# Mutational analysis of a nanobody designed against a DUF3224 protein

The starting design was a 126-residue nanobody (VHH) modelled against a DUF3224 domain-containing protein from Tessaracoccus, lying across several target strands and their neighbouring loops. All structures and binding outcomes were computed predictions rather than measurements.

Target sequence: MSIRGTFEIEITPGDALLSGTGRFDFTKVWEGDILGASKGVMISAGDPASGTAGYVCMEAFEGEIGGKKGTLAFQQLGTMDHGNQGLRYIVVPGSGTGDLEGTIGVLNLTVDEDAGTHSVVLELSSNR

Starting nanobody: DVQLVESGGGLVQAGGSLRLSCAASGFTSSTLYEYWGRQAPGKGREWVSGILLIGRLKAYASSVKGRFTISRDNAKNTLYLQMNNLKPEDTALYYCVKVGPDYDGGRPTSKTIEYWGQGTQVTVSS

Backbone model:
Amino acid sequence: MSIRGTFEIEITPGDALLSGTGRFDFTKVWEGDILGASKGVMISAGDPASGTAGYVCMEAFEGEIGGKKGTLAFQQLGTMDHGNQGLRYIVVPGSGTGDLEGTIGVLNLTVDEDAGTHSVVLELSSNR
Amino acid sequence: DVQLVESGGGLVQAGGSLRLSCAASGFTSSTLYEYWGRQAPGKGREWVSGILLIGRLKAYASSVKGRFTISRDNAKNTLYLQMNNLKPEDTALYYCVKVGPDYDGGRPTSKTIEYWGQGTQVTVSS
């Protein structure tokens, strides 16, 4: 079953924990089947202006997903190689609380650059 | 000698449009995050819109969402802000900020550094 949401995001740069990396804190307000708020941290490395860089994120969500209430963690692994971007964006297995306990799946992010819209389809998978 | 120069401001009637540019020169290292801020007379600075160069994230303040569009020309190292349906409350000095890693003696530190432009004035008359 596909769960659909959009989010608005705010990004705050911070001091890196590791020399030579970037740190960005963010908050999201989610609407749709994914309804609530999340906060997260990105740690990046490399030179995006040159087209080669990478990042990881950890993100804590609180709210409702498909009418189920609780908390959940998301993680991202982002890559940029010669300008080609890739993203793996998943629910952290075992992170769910409340009615979200046991939730696992993949988040498919689409960005409409003209409209500035961040659309996500969460593809749920079997509980473990 | 890093330099950020904003242009494209001016006087416009409400409902009109402007496109701001932020041309950058002298950068020898990456920027990671770029954004527009604004400051109205007698008020504090307000973040307007940002683009995280790594990842696929554009962000907008709620007051401008749907009216303003941030974009970037990577070849020209130029940041843009397309402002449509302008309102008198959008009147402000608009400035760009580019955020990147900080270096000391050629070695990266645990800090980020911000480069600031001087700004371009936008005045929206009713």

Numbering ran sequentially along each chain and followed no antibody scheme. In CDR1, L32 rested on target F24 and P48, and Y33 on target I11, P13 and F24. In CDR2, L52 met target F24 and M42, I54 lay among target S44, P48, A53, G54 and Y55, and L57 and A59 touched target I9. CDR3 followed a target loop, where binder S110 made a backbone-to-backbone hydrogen bond with target A16. Each mutant was built on the best design so far, termed the template.

## 1. S110H+K111H

With S110H+K111H, predicted affinity stayed about level with the starting design. H110 kept the backbone hydrogen bond to target A16, a bond that needs no particular side chain. Both histidines contacted target D15, and H111 hydrogen bonded to it, whereas the lysine had only grazed it. These added contacts brought no evident benefit, and the template was unchanged.

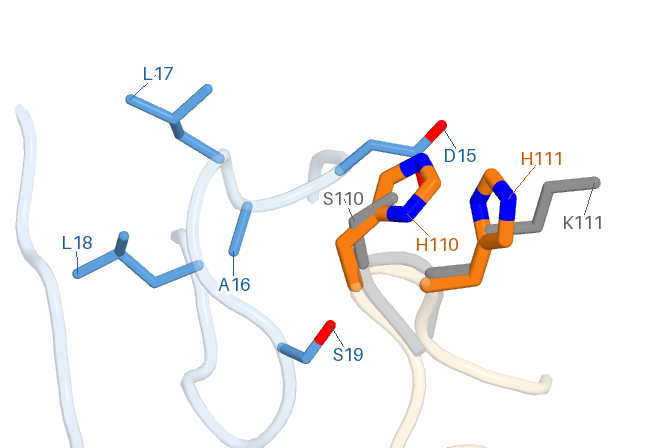
S110H+K111H beside target D15, A16 and L17, with old side chains in gray, new ones in orange and target residues in blue. Only one of the repeated predictions is pictured each time, with dashes for its possible hydrogen bonds; the text follows the consensus of the predictions, so the two can differ.

## 2. L32R+T112I

With L32R+T112I, the modelled complex seemed more tightly bound. R32 kept the leucine's contact with target F24, exchanged target P48 for G22, and hydrogen bonded to the backbone of target G20 and T21. Arginine suits such a site because its aliphatic stem can lie on a ring while its tip donates to backbone carbonyls.

In CDR3, where threonine had made only marginal contact, I112 settled against target P13 and G14 and formed a backbone hydrogen bond to target D15. Either mutation could have supplied the gain, and both were carried forward.

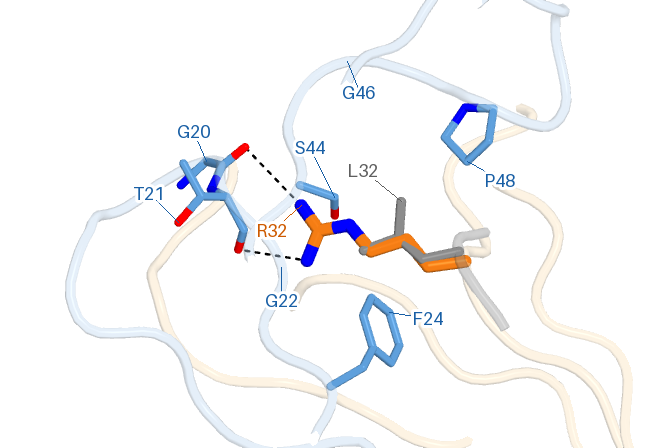
L32R with target G20, T21, G22, F24 and P48.

## 3. I54Q+I112N

The mutations I54Q+I112N produced a large decline in predicted binding. Q54 touched only target P48 and A49, giving up the isoleucine's contacts with target S44, A53, G54 and Y55, and binder L52 parted from target M42. N112 hydrogen bonded to the backbone of target G14 but no longer covered P13. Loss of nonpolar packing was a plausible cause, although the two sites could not be separated.

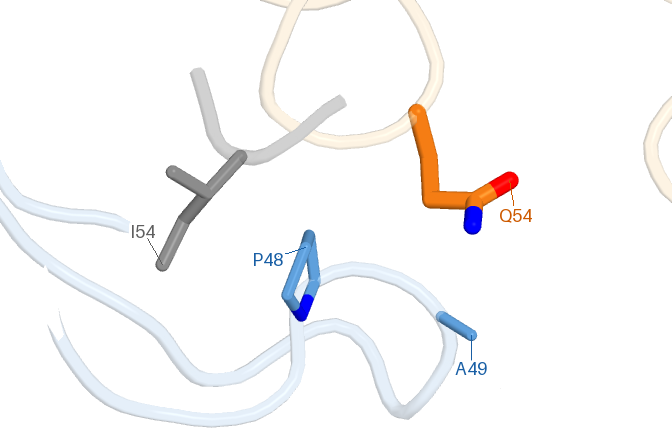
I54Q near target P48 and A49, with the old binder laid onto the new pose.

## 4. I54N+S110Y

For I54N+S110Y, predicted affinity fell far below that of the template. The mutant could not be placed reliably on the target, so its contacts were unknown. A polar amide may have been a poor fit for the largely nonpolar site around binder position 54, but the bulky tyrosine in CDR3 could also have contributed.

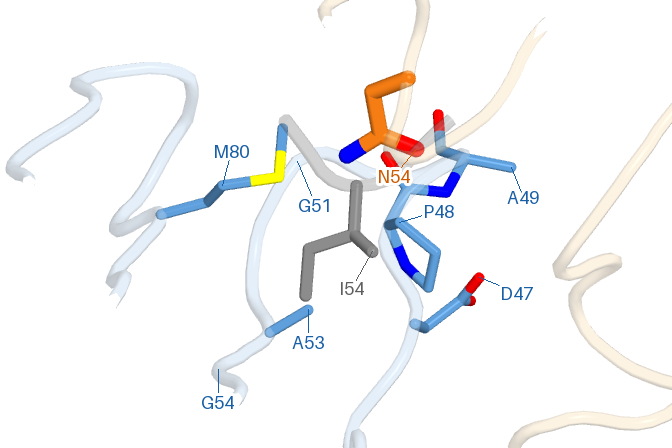
I54N laid onto the earlier design's pose, near target P48, A53, G54 and M80.

## 5. Y33W+S110G

With Y33W+S110G, the complex was predicted to be more loosely bound. W33 retained target I11 and P13 and also reached F24, while neighbouring binder R32 lost its hydrogen bond to target T21 and its contact with G22. G110 kept only the backbone pairing with target A16. The larger indole may have displaced the arginine, or glycine may have made CDR3 more flexible.

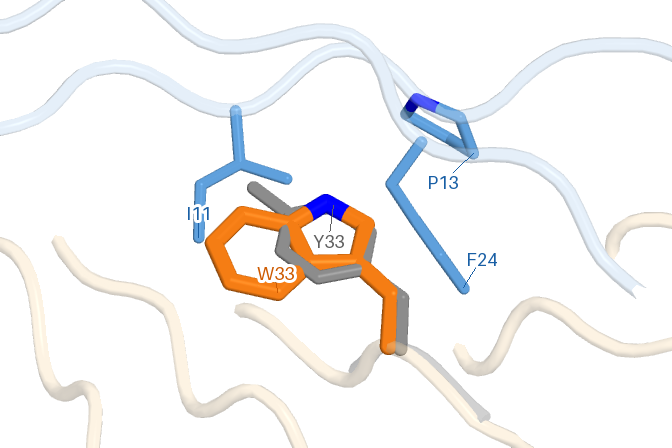
Y33W with target I11, P13 and F24.

## 6. L53V+S110D

Introducing L53V+S110D led to a decline in computed binding. The shorter V53 in CDR2 still reached target P48 but not A49. D110 preserved the backbone pairing with target A16 but lost the serine's additional hydrogen bond, as expected for a carboxylate that cannot donate one. Either loss may have mattered, and new contacts elsewhere, including a bond from binder R32 to the backbone of target G46, did not compensate.

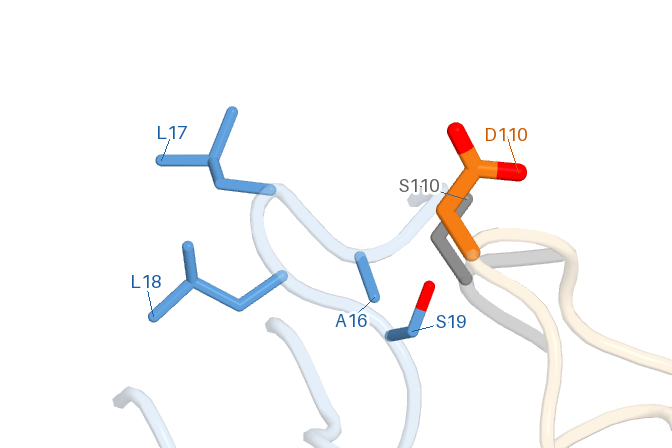
S110D alongside target A16, L17, L18 and S19.

## 7. R32L+I112N

Predicted affinity diminished for R32L+I112N relative to the template. The restored leucine returned to target F24 and P48 but could not replace the arginine's hydrogen bonds to target G20 and T21. N112 again traded packing on target P13 and G14 for a bond to the G14 backbone. Because both earlier substitutions were removed together, their individual value remained unresolved.

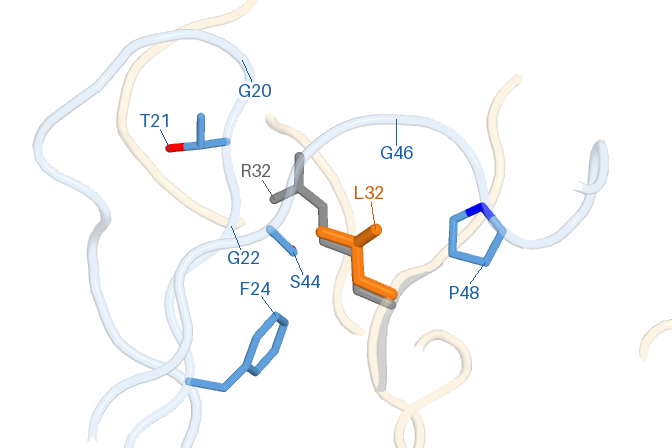
R32L with target G20, T21, F24 and P48.

## 8. R32D

With R32D, the modelled complex appeared more loosely bound. Aspartate kept contact with target F24 but lost G22 and the hydrogen bonds to the G20 and T21 backbone. This single mutation showed that position 32 mattered by itself, probably because a short acidic side chain can neither reach those carbonyls nor donate to them.

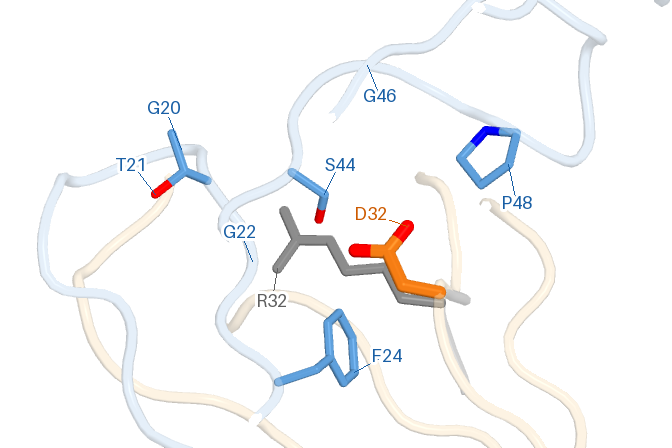
R32D with target G20, T21, G22 and F24.

## 9. L53E+V99H

The binder was given L53E+V99H, and predicted binding declined sharply. E53 still touched target P48, lost A49 and gained a backbone hydrogen bond to target Q85, while H99 in CDR3 remained on target P13. Elsewhere, binder R32 lost its bond to target T21, I54 left target P48, and K111 left target D15. Placing polar groups against two prolines may have unsettled the wider interface, though neither mutation was tested alone.

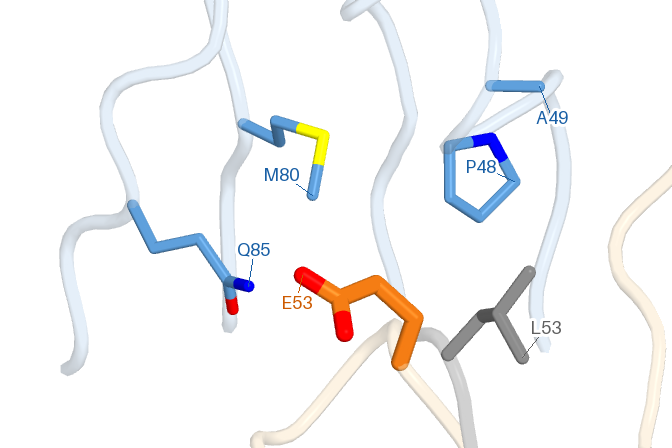
L53E with target P48, A49, M80 and Q85.

## 10. G55A+A59V

For G55A+A59V, predicted affinity improved over the template. The methyl group of binder A55 rested on target Y55, which glycine had scarcely reached. V59, although larger than alanine, only skimmed target I9, I11 and H118, but nearby binder L57 gained contacts with target I11 and H118. Better nonpolar packing along CDR2 plausibly outweighed the loss of a backbone hydrogen bond from K58 to target H118. Both mutations entered the template, with their separate contributions unknown.

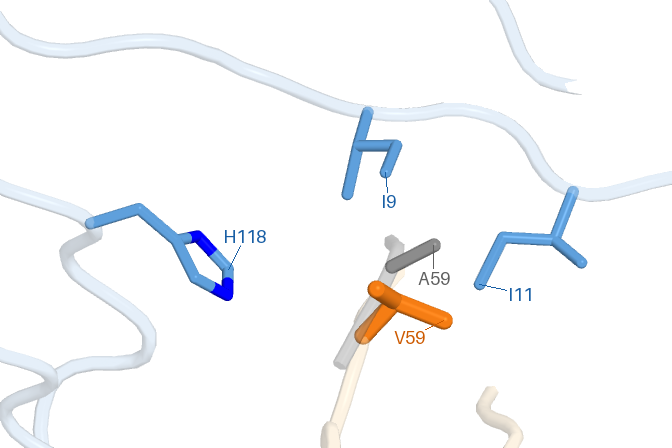
A59V with target I9, I11 and H118.

## 11. R32I+K58S

With R32I+K58S, the complex was predicted to be much more loosely bound. I32 retained target F24 but lost G22 and the hydrogen bond to T21. In CDR2, the short S58 made little contact with target E113, against which the lysine had lain. The backbone pairing of binder S110 with target A16 also disappeared. Removing two long, positive side chains facing an acidic target was a possible explanation.

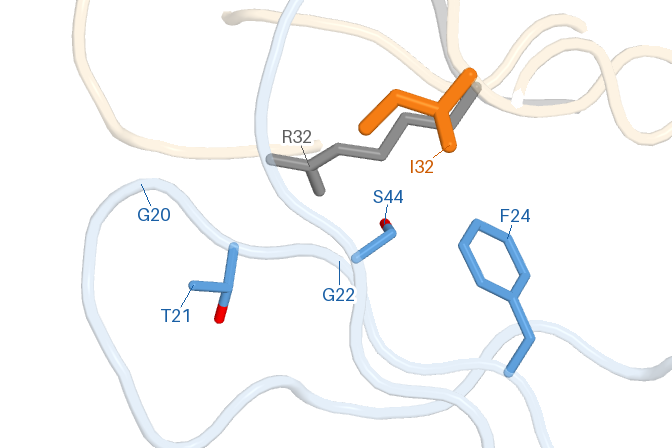
R32I with target T21, G22 and F24.

## 12. I54K

The single mutation I54K caused a large decline in predicted binding. No dependable model of the complex emerged. Isoleucine had been surrounded by target P48, A53, G54 and Y55, none of which offers a countercharge, so a long, charged lysine was probably difficult to accommodate.

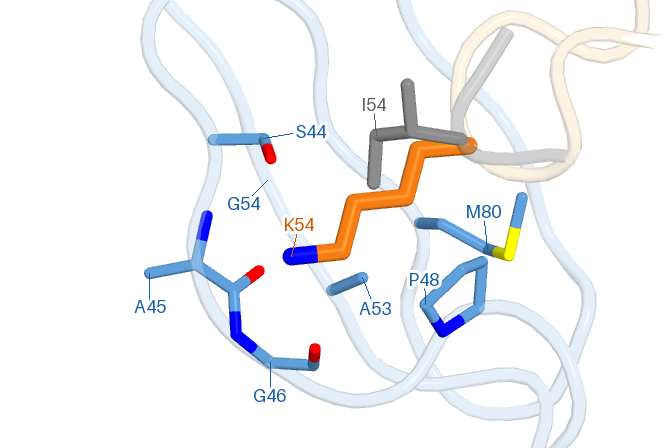
I54K laid onto the earlier design's pose, near target S44, P48, A53 and G54.

## 13. I54L+R56K

Computed affinity for I54L+R56K was greatly diminished versus the template. The contacts at the mutated sites did not explain this: L54 kept all of the isoleucine's partners and added target S44 and a backbone bond to Q85, while K56 touched target Q85 as arginine had. Farther away, binder R32 changed hydrogen-bond partners and K111 lost a salt bridge to target D15. These conservative CDR2 mutations may therefore have shifted how the nanobody sat.

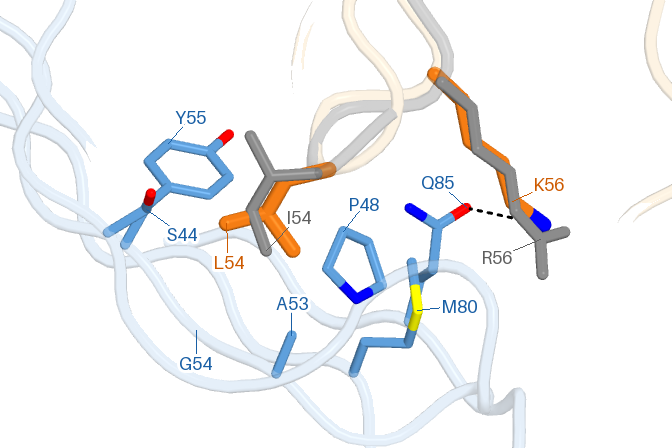
I54L+R56K with target S44, P48, A53, Y55 and Q85.

## 14. R32Y+S110R

With R32Y+S110R, the modelled complex seemed less tightly bound. Y32 reproduced the arginine's contacts with target T21, G22 and F24. R110 kept its backbone pairing and extended along target A16, L17, L18 and S19, although binder K111 lost contact with target D15. The contacts gave no clear reason for the decline.

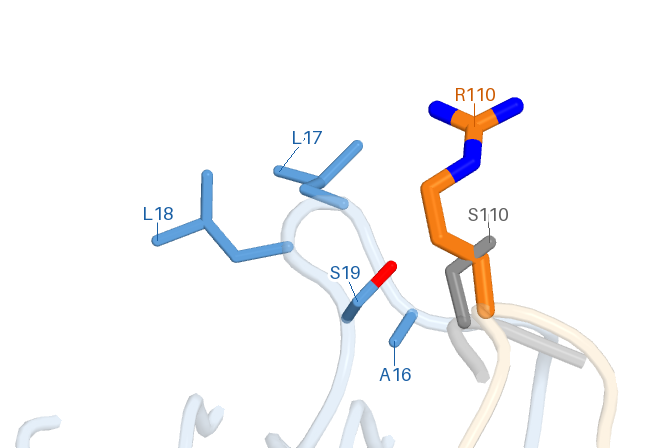
S110R alongside target A16, L17, L18 and S19.

## 15. I54V

The mutation I54V brought an improvement in predicted binding. Valine kept target P48, A53, G54 and Y55 and added S44. Binder R56 newly reached target M80 and G83, and framework N74 hydrogen bonded to the backbone of target A49. Valine shares isoleucine's nonpolar, beta-branched shape but is one carbon smaller, which may have let the surrounding loops settle closer. I54V was carried forward.

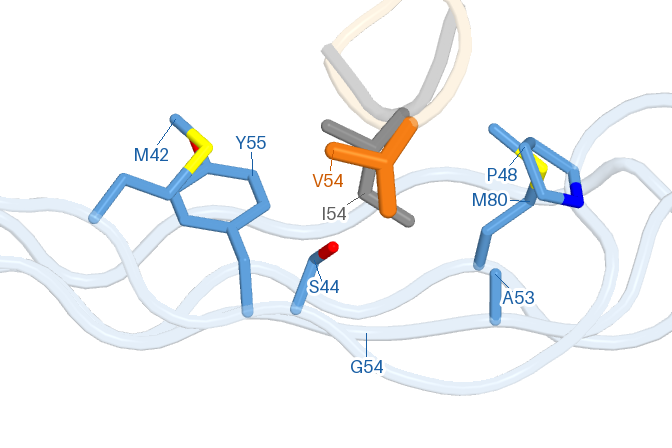
I54V with target S44, P48, A53, G54 and Y55.

## 16. V54I+K111R

For V54I+K111R, predicted affinity dropped far below that of the template. I54 touched target M42 instead of S44, binder R56 lost target G83, and N74 lost target A49, consistent with the larger residue holding the nanobody away. R111 contacted target D15 as lysine had. The reversion probably explained part of the loss, but a contribution from K111R could not be excluded.

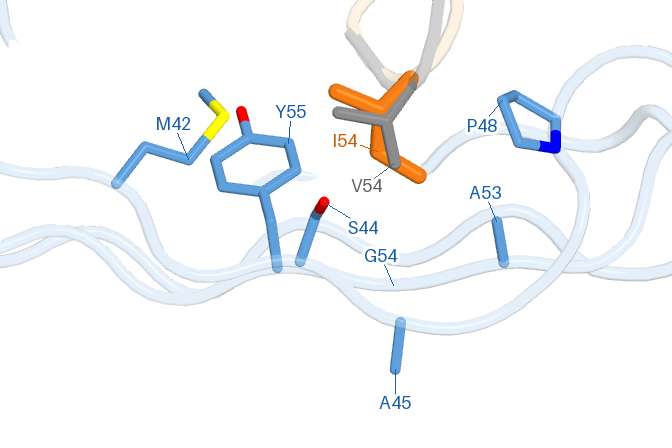
V54I with target M42, S44, P48, A53 and Y55.

## Best design and interface preferences

The best design was mutant 15, which carried L32R+I54V+G55A+A59V+T112I. It was predicted to bind far better than the starting nanobody, and its interface was modelled with confidence.

Final nanobody: DVQLVESGGGLVQAGGSLRLSCAASGFTSSTRYEYWGRQAPGKGREWVSGILLVARLKVYASSVKGRFTISRDNAKNTLYLQMNNLKPEDTALYYCVKVGPDYDGGRPTSKIIEYWGQGTQVTVSS

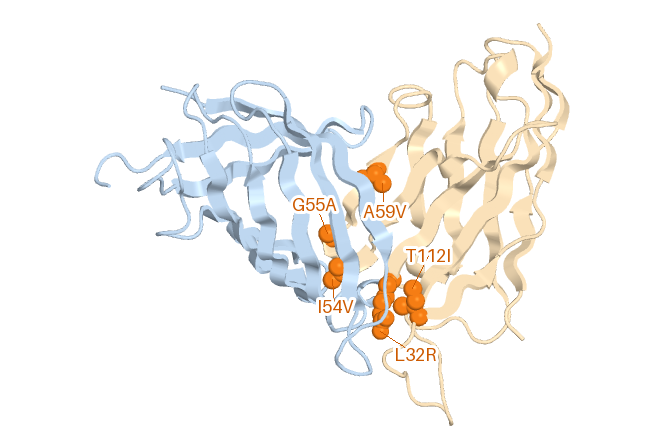
The whole final complex, with the target in pale blue, the binder in pale orange and side chains that differ from the start as orange spheres.

The predictions favored an interface built on a nonpolar CDR2. Binder position 54 did best with a small, beta-branched side chain against target S44, P48, A53, G54 and Y55, with valine ahead of isoleucine. Around it, L52, L53 and L57 covered hydrophobic target residues, and A55 and V59 were favored as a pair. Basic residues supplied polar contacts, with R56 bonding to the backbone of target G83, and K58 and K65 forming salt bridges to target E113 and E8, respectively.

Outside CDR2, the models favored arginine at position 32, lying on target F24 and bonding to the T21 backbone. Isoleucine at 112, on target P13 and G14, accompanied that gain but was never tested alone. Position 110 paired with target A16 through its backbone, and no mutant that replaced its serine improved on the template.

The predictions argued most directly against lysine at binder position 54 and aspartate at 32. Paired mutations added weaker evidence against amides or leucine at 54, asparagine at 112, and polar residues at 53 and 99. Extra contacts alone were a poor guide, since several mutants gained them yet were predicted to bind no better.